Interface variants of a nanobody against IpgC

The starting design is a 117-residue nanobody (VHH) that sits against a helical surface of IpgC, a chaperone protein from Shigella flexneri. All structures and outcomes described here are computed predictions, not measurements.

Target sequence: MSLNITENESISTAVIDAINSGATLKDINAIPDDMMDDIYSYAYDFYNKGRIEEAEVFFRFLCIYDFYNVDYIMGLAAIYQIKEQFQQAADLYAVAFALGKNDYTPVFHTGQCQLRLKAPLKAKECFELVIQHSNDEKLKIKAQSYLDAIQDIKE

Starting design: QLQLVESGGGLVQAGGSMRLSCAASGSRFSGWQGWHRQAPGKQRELVAAIRHEETKYDDSVKGRFTISRDNTKNTVYLQMNSLKVEDTAVYYCAREVLSFYDPTEYWGQGTQVTVSS

Backbone model:
Amino acid sequence: MSLNITENESISTAVIDAINSGATLKDINAIPDDMMDDIYSYAYDFYNKGRIEEAEVFFRFLCIYDFYNVDYIMGLAAIYQIKEQFQQAADLYAVAFALGKNDYTPVFHTGQCQLRLKAPLKAKECFELVIQHSNDEKLKIKAQSYLDAIQDIKE
Amino acid sequence: QLQLVESGGGLVQAGGSMRLSCAASGSRFSGWQGWHRQAPGKQRELVAAIRHEETKYDDSVKGRFTISRDNTKNTVYLQMNSLKVEDTAVYYCAREVLSFYDPTEYWGQGTQVTVSS
């Protein structure tokens, strides 16, 4: 199910249209920011408890509601990665990176996904980008560990 | 860059009441939010915490302290009743931020609460 927003539609109208395409909501108003944050918090808790199918439902809702929220996209990508839907996860991590600016965490996870997709050269490129550009020293150490493992195999 | 600012501390007589506030600027993706305290020469200890509808309290404050939150103001409160001299401490608010990047716990600078006999 996809949400299509034209330049002339309100967010409330867009949500209603999405639901009519695959679900029904009768009186949707704009959801307050604090309610959206509570929904995120519950979805995050489902994810941490390993209730991945439930977490997915909430993160898909969050992404439909706000298509440009990096945290929502990262949550859904992480869920797809756990479900071993690695191409879908990689695609969402690419969107998260484009929106997130200067945070290479999605690139690191893309590298992990590419290894599971049996694309070690793409994975190597991802981990090299993390090492070259990230300001997160812990992330860079993790990326180097992956590079060392890949290089040992191919050499 | 989440910043937490405590307010409401000060001097109060034993048996009195005081309310602490912790206002946050920045992220709204909160896990556990709460209050810790540190008396002179002692380790920092949890006083109260809140997440969703769930609350936790240290045994020494149960029935006297109440934690609450106002999500519209991004603020957490600690209502302290029946204060005792042993409640004297620096009170710090803290907030867990839920992130798929790097989960981070943030702390305020602390506010002094002094209970006189």

Numbering runs sequentially along each chain and follows no antibody scheme. In CDR3, binder F100 lies among target Y40, Y44, Y47, F59, M74, G75 and A78, while the backbone of binder L98 and S99 hydrogen-bonds to target Y40 and Y44. CDR1 and CDR2 meet the acidic surface around target S41, and framework residues R69 and N71 reach target D38. Each variant is made from the running best and compared with it.

Variant 1. F29Y/Y101G replaces two binder rings: F29 rests against target D37, Y40, D71 and Y72, and Y101 against target M74, D103, T105 and P106. Assuming the binder acquires both swaps, the complex is predicted to be about as stable as before, and neither is kept. Binder Y29 retains the old contacts and hydrogen-bonds to target N69, whereas G101 only grazes target T105. Either the Y101 ring contributes little or gains elsewhere offset its loss.

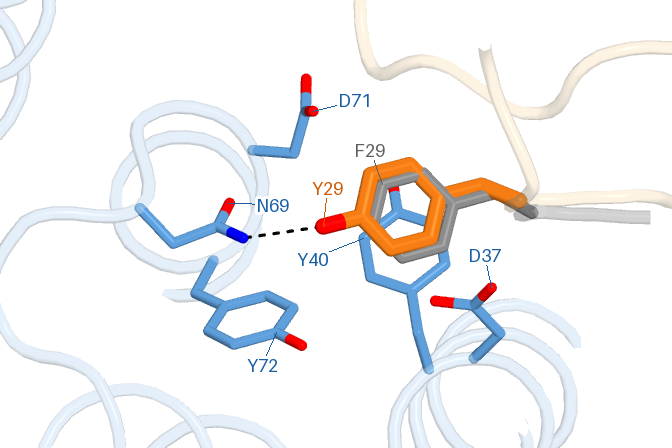
F29Y near target D37, Y40, N69, D71 and Y72, with the old side chain gray, the new one orange and target residues blue. Only one of the repeated predictions is pictured each time, with dashes for its possible hydrogen bonds; only those that persist from model to model count as bonds in the text.

Variant 2. R28Y replaces a CDR1 arginine that just brushes target D37. Introduced into the binder, it gives a predicted affinity that is essentially conserved, and the start remains the running best. The tyrosine finds no lasting partner, suggesting that little depends on this side chain here.

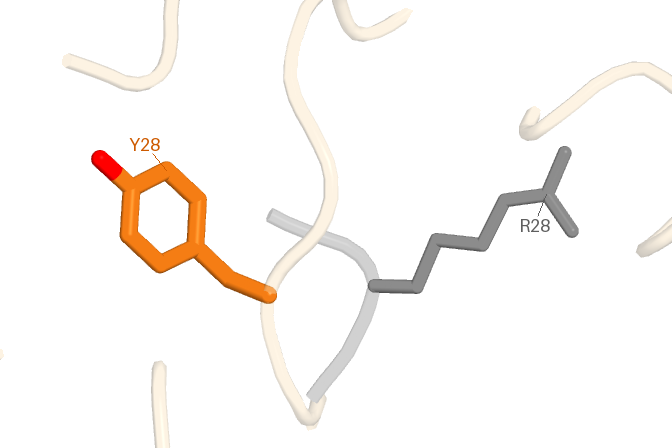
R28Y, with the old binder laid onto the new pose.

Variant 3. F29N/S30T alters the CDR1 ring lying on target Y40 and D71, and a serine whose backbone bonds to target S41. The pair is expected to raise affinity and is carried forward. Binder N29 stays against target Y40 and hydrogen-bonds to target D71, T30 skims target S41, and binder R28 gains a salt bridge to target D37. A small hydrogen-bond donor may suit this acidic edge, although neither swap is tested alone.

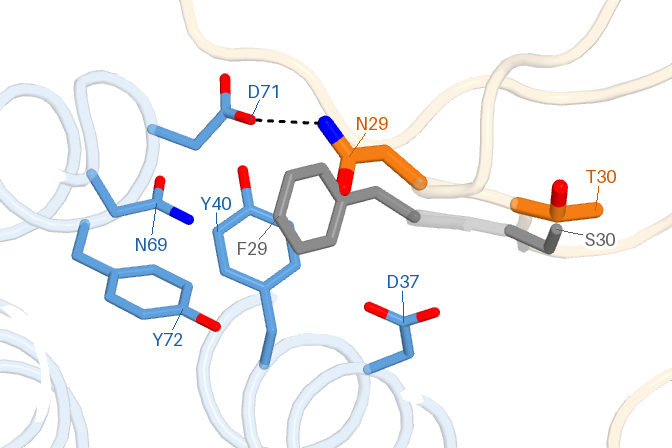
F29N/S30T with target D37, Y40, N69, D71 and Y72.

Variant 4. L98V/F100Y changes the CDR3 leucine against target S41 and Y44, and the phenylalanine in the pocket around target Y47 and M74. Were the binder to take on both, the predicted result would be a large loss of binding, so they are dropped. No reliable pose emerges. Burying a hydroxyl or shortening the leucine could each be costly.

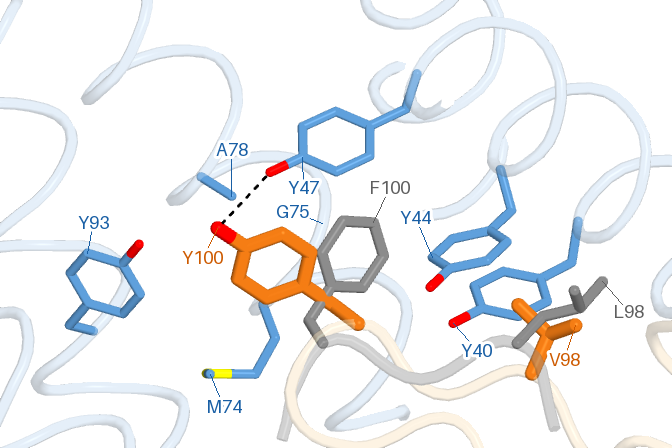
L98V/F100Y with target Y40, Y44, Y47, M74 and nearby residues.

Variant 5. S99R/Y101G replaces the CDR3 serine backbone-bonded to target Y44 and the tyrosine now contacting target D71, M74 and T105. When these enter the binder, predicted affinity rises, and both are kept. Binder R99 preserves the backbone bond and forms a salt bridge with target D71, while G101 makes no stable contact. Added positive charge plausibly suits the acidic surface, though the glycine may also contribute.

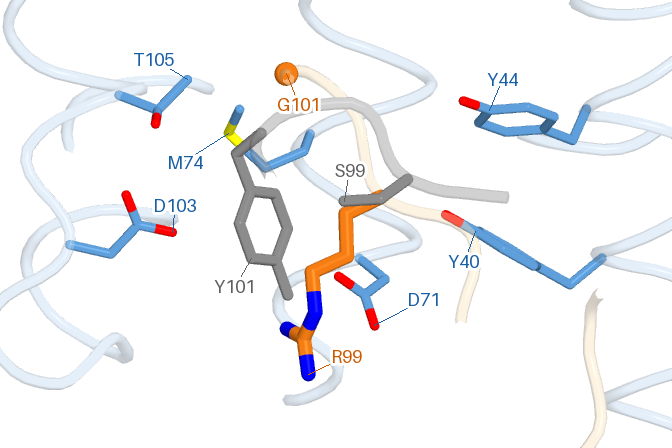
S99R/Y101G with target Y40, Y44, D71, M74, D103 and T105.

Variant 6. E105L replaces a CDR3 glutamate with no persistent target contact. Assuming the binder acquires it, the modelled complex is about as stable as before, and the swap is left out. The leucine is equally unengaged, which probably explains the indifference.

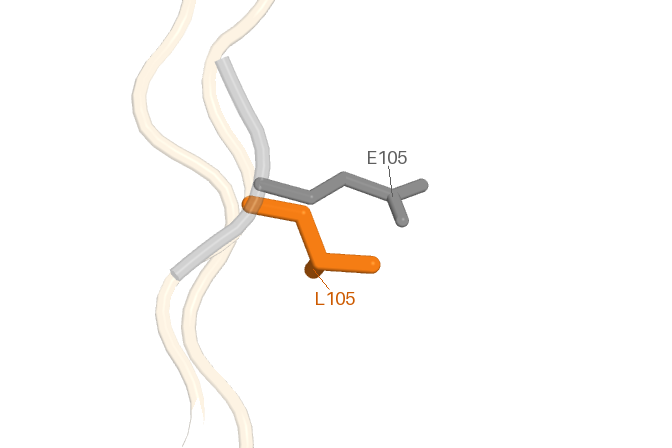
E105L in the binder, with no target residue near enough to draw.

Variant 7. R51F/H52L changes two CDR2 residues hydrogen-bonded to target S41; the arginine also pairs with target D45, and the histidine touches target Y42. The swaps are expected to raise affinity and join the running best. Binder F51 lies against target S41 and D45, and L52 against target S41 and Y42. Nonpolar packing may serve better than polar bonds that compete with water, but the credit belongs to the pair.

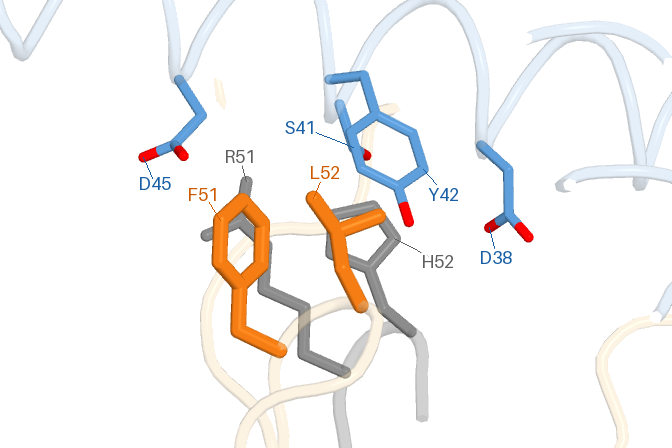
R51F/H52L with target D38, S41, Y42 and D45.

Variant 8. N29F/F51R restores two starting residues, replacing the asparagine at target D37, Y40 and D71 and the ring on target S41 and D45. This is expected to leave affinity roughly intact and is not adopted. Binder F29 has no lasting contact, while R51 recovers its salt bridge to target D45 and binder R28 pairs with target D37. These gains may balance the lost asparagine bonds.

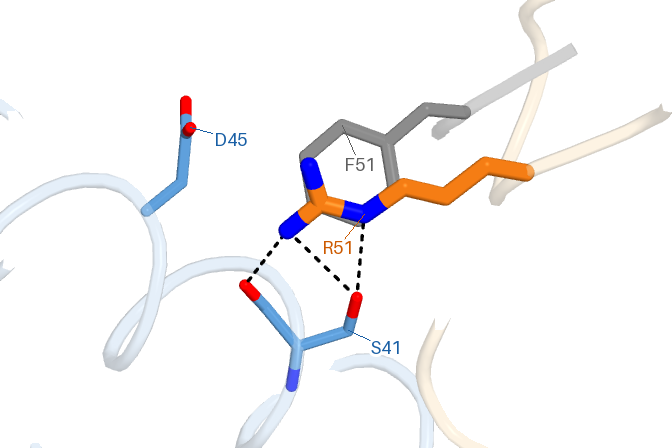
F51R with target S41 and D45.

Variant 9. T30S/T55I changes a CDR1 threonine now bonded to target D37 and S41, and a CDR2 threonine without a regular partner. Were the binder to take on both, predicted binding would hardly change, so the running best stands. Binder S30 keeps only the backbone bond to target S41, and I55 stays unengaged. Small opposing effects could be hidden here.

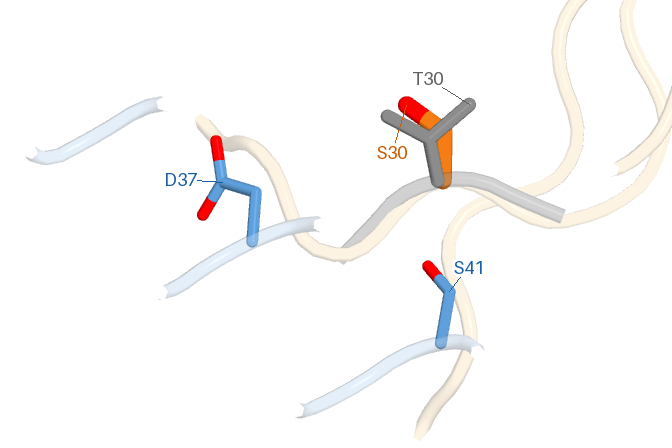
T30S with target D37 and S41.

Variant 10. R28Y/L98W replaces the arginine now lying on target D34 and D37, and the leucine at target Y40 and Y44. When both enter the binder, predicted affinity falls slightly, and they are set aside. Binder Y28 scarcely reaches target D37, W98 extends to target D45, and binder R99 loses its backbone bond to target Y44. The bulky indole may nudge CDR3 out of place.

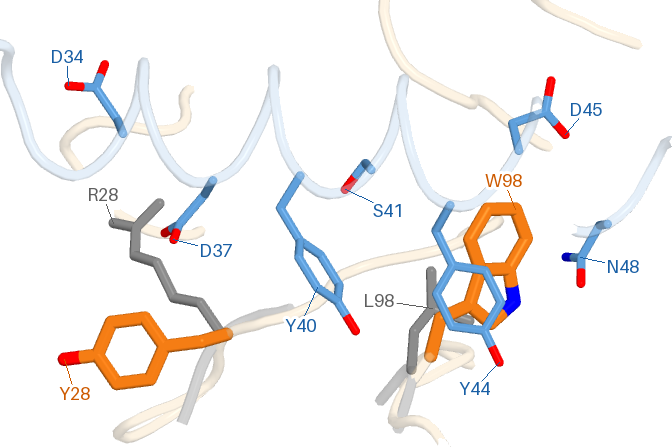
R28Y/L98W with target D34, D37, Y40, Y44, D45 and nearby residues.

Variant 11. T55I alone alters the CDR2 threonine that lacks a target partner. Assuming the binder acquires it, the complex is predicted to be slightly more stable, and the swap is retained. The isoleucine makes no consistent contact, and binder E54 moves near the like-charged target D45. The contacts do not explain the gain.

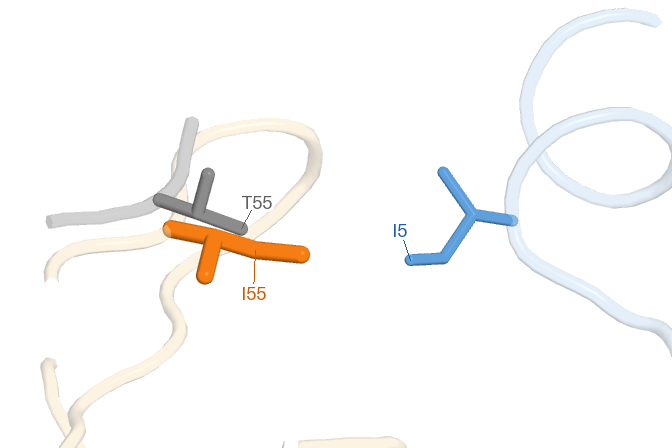
T55I with target I5.

Variant 12. R99W/F100V replaces the arginine backbone-bonded to target Y44 and the neighbouring pocket phenylalanine. Introduced into the binder, the pair gives a computed affinity that is severely compromised, and it is discarded. The binder cannot be placed with confidence. Valine probably underfills the pocket, although the tryptophan may share the blame.

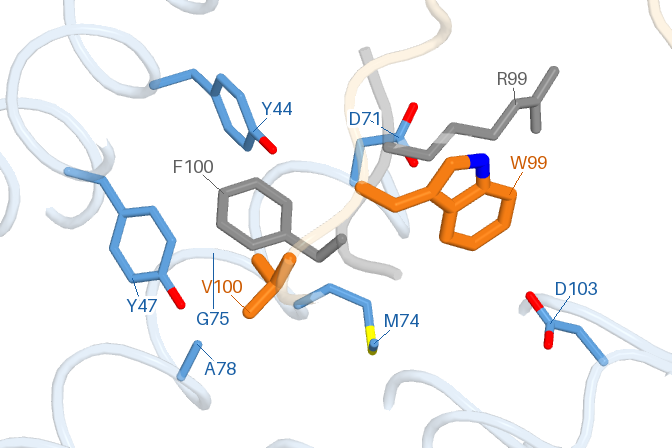
R99W/F100V with target Y44, Y47, D71, M74 and nearby residues.

Variant 13. L52H/I55L changes the leucine on target S41 and Y42 and the unengaged isoleucine. These CDR2 swaps are expected to lower affinity and are not kept. Binder H52 touches the same residues plus target D38, but binder N29 and T30 lose their hydrogen bonds to target D37. The cost may therefore arise indirectly, in CDR1.

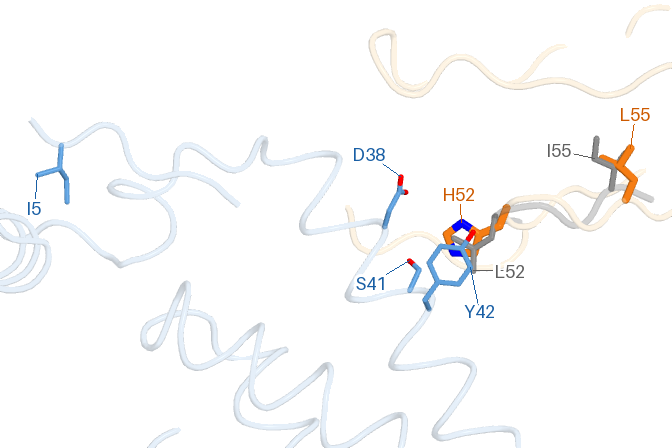
L52H/I55L with target I5, D38, S41 and Y42.

Variant 14. N29F/L52F replaces the asparagine bonded to target D37 and D71, and the leucine on target S41 and Y42. Were the binder to take on both, the modelled result would be weaker binding, so neither is adopted. Both rings find packing partners, but the pose shifts and the bonds from binder T30 to target D37 and binder E53 to target Y42 disappear. The added bulk seems to cost more than it returns.

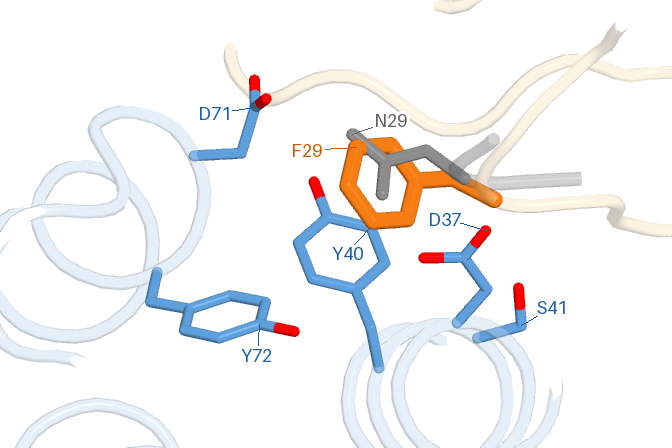
N29F with target D37, Y40, S41, D71 and Y72.

Variant 15. T30R/P103W changes the threonine bonded to target D37 and S41, and a CDR3 proline that grazes target Y44. When these enter the binder, predicted affinity falls sharply, and both are dropped. Binder R30 forms salt bridges with target D34, D37 and D38, yet W103 finds no partner and binder N29 loses contacts with target D37 and Y40. Crowding in CDR1, or losing a proline that may shape CDR3, could outweigh the charge pairing.

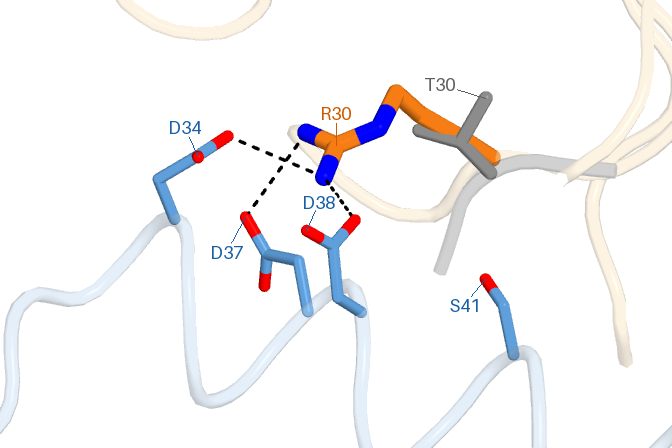
T30R with target D34, D37, D38 and S41.

Variant 16. T30G/F100H replaces the same threonine at target D37 and S41, together with the pocket phenylalanine. Assuming the binder acquires both, the complex is predicted to be far less stable, and the pair is rejected. There is no dependable pose to inspect. Histidine may be too polar for the pocket, and glycine may loosen CDR1.

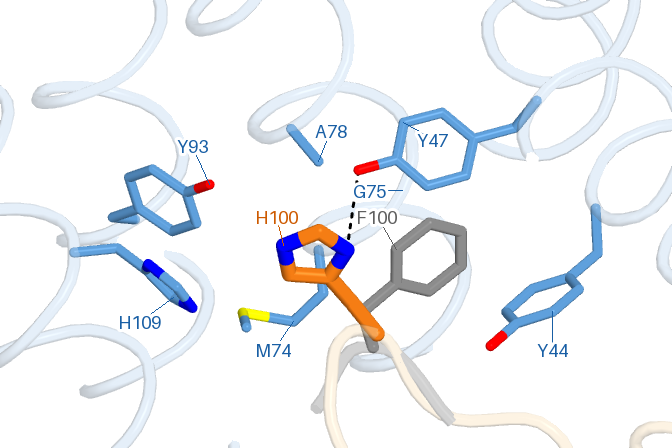
F100H with target Y44, Y47, M74, A78 and nearby residues.

Variant 17. T30N/R99W changes the threonine at target D37 and S41 and the arginine backbone-bonded to target Y44. Introduced into the binder, the swaps give a reduced predicted affinity and are not kept. Binder N30 holds target S41 but not D37, and W99 keeps its backbone bond while leaning on target D71. Lost hydrogen bonds and lost positive charge are both plausible causes.

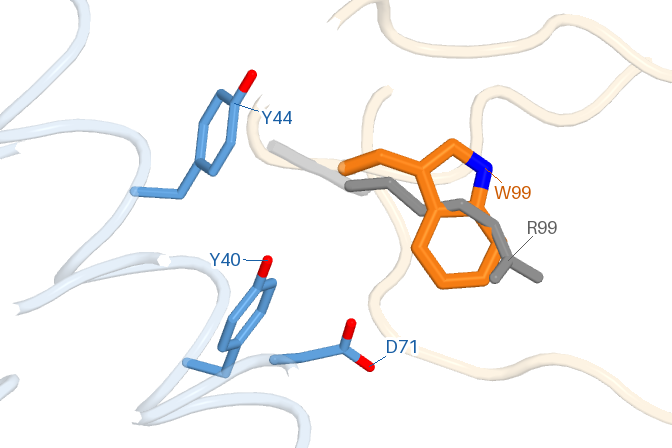
R99W with target Y40, Y44 and D71.

The overall best is variant 11, which carries F29N/S30T/R51F/H52L/T55I/S99R/Y101G. It is predicted to bind far better than the start, with a confidently modelled interface.

Final design: QLQLVESGGGLVQAGGSMRLSCAASGSRNTGWQGWHRQAPGKQRELVAAIFLEEIKYDDSVKGRFTISRDNTKNTVYLQMNSLKVEDTAVYYCAREVLRFGDPTEYWGQGTQVTVSS

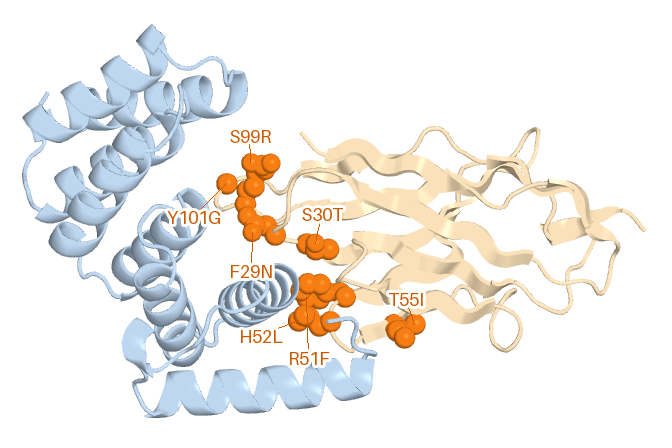
The whole final complex, with the target pale blue, the binder pale orange and side chains that differ from the start as orange spheres.

Against IpgC, the predictions favor phenylalanine at binder position 100, filling the pocket lined by target Y40, Y44, Y47, F59 and M74. Every variant replacing it fares far worse, although each carries a second swap. Beside it, they favor leucine at 98 and arginine at 99, whose backbones bond to target Y40 and Y44, while binder position 101 needs no ring. In CDR1, the small polar N29 and T30 supply hydrogen bonds to target D37, S41 and D71. In CDR2, nonpolar F51 and L52 cover target S41, Y42 and D45, though arginine at 51 appears tolerable and isoleucine at 55 adds a slight, unexplained benefit. The predictions disfavor smaller or more polar residues in the pocket, and combinations that trade the loops' hydrogen bonds for bulk, even when they add salt bridges.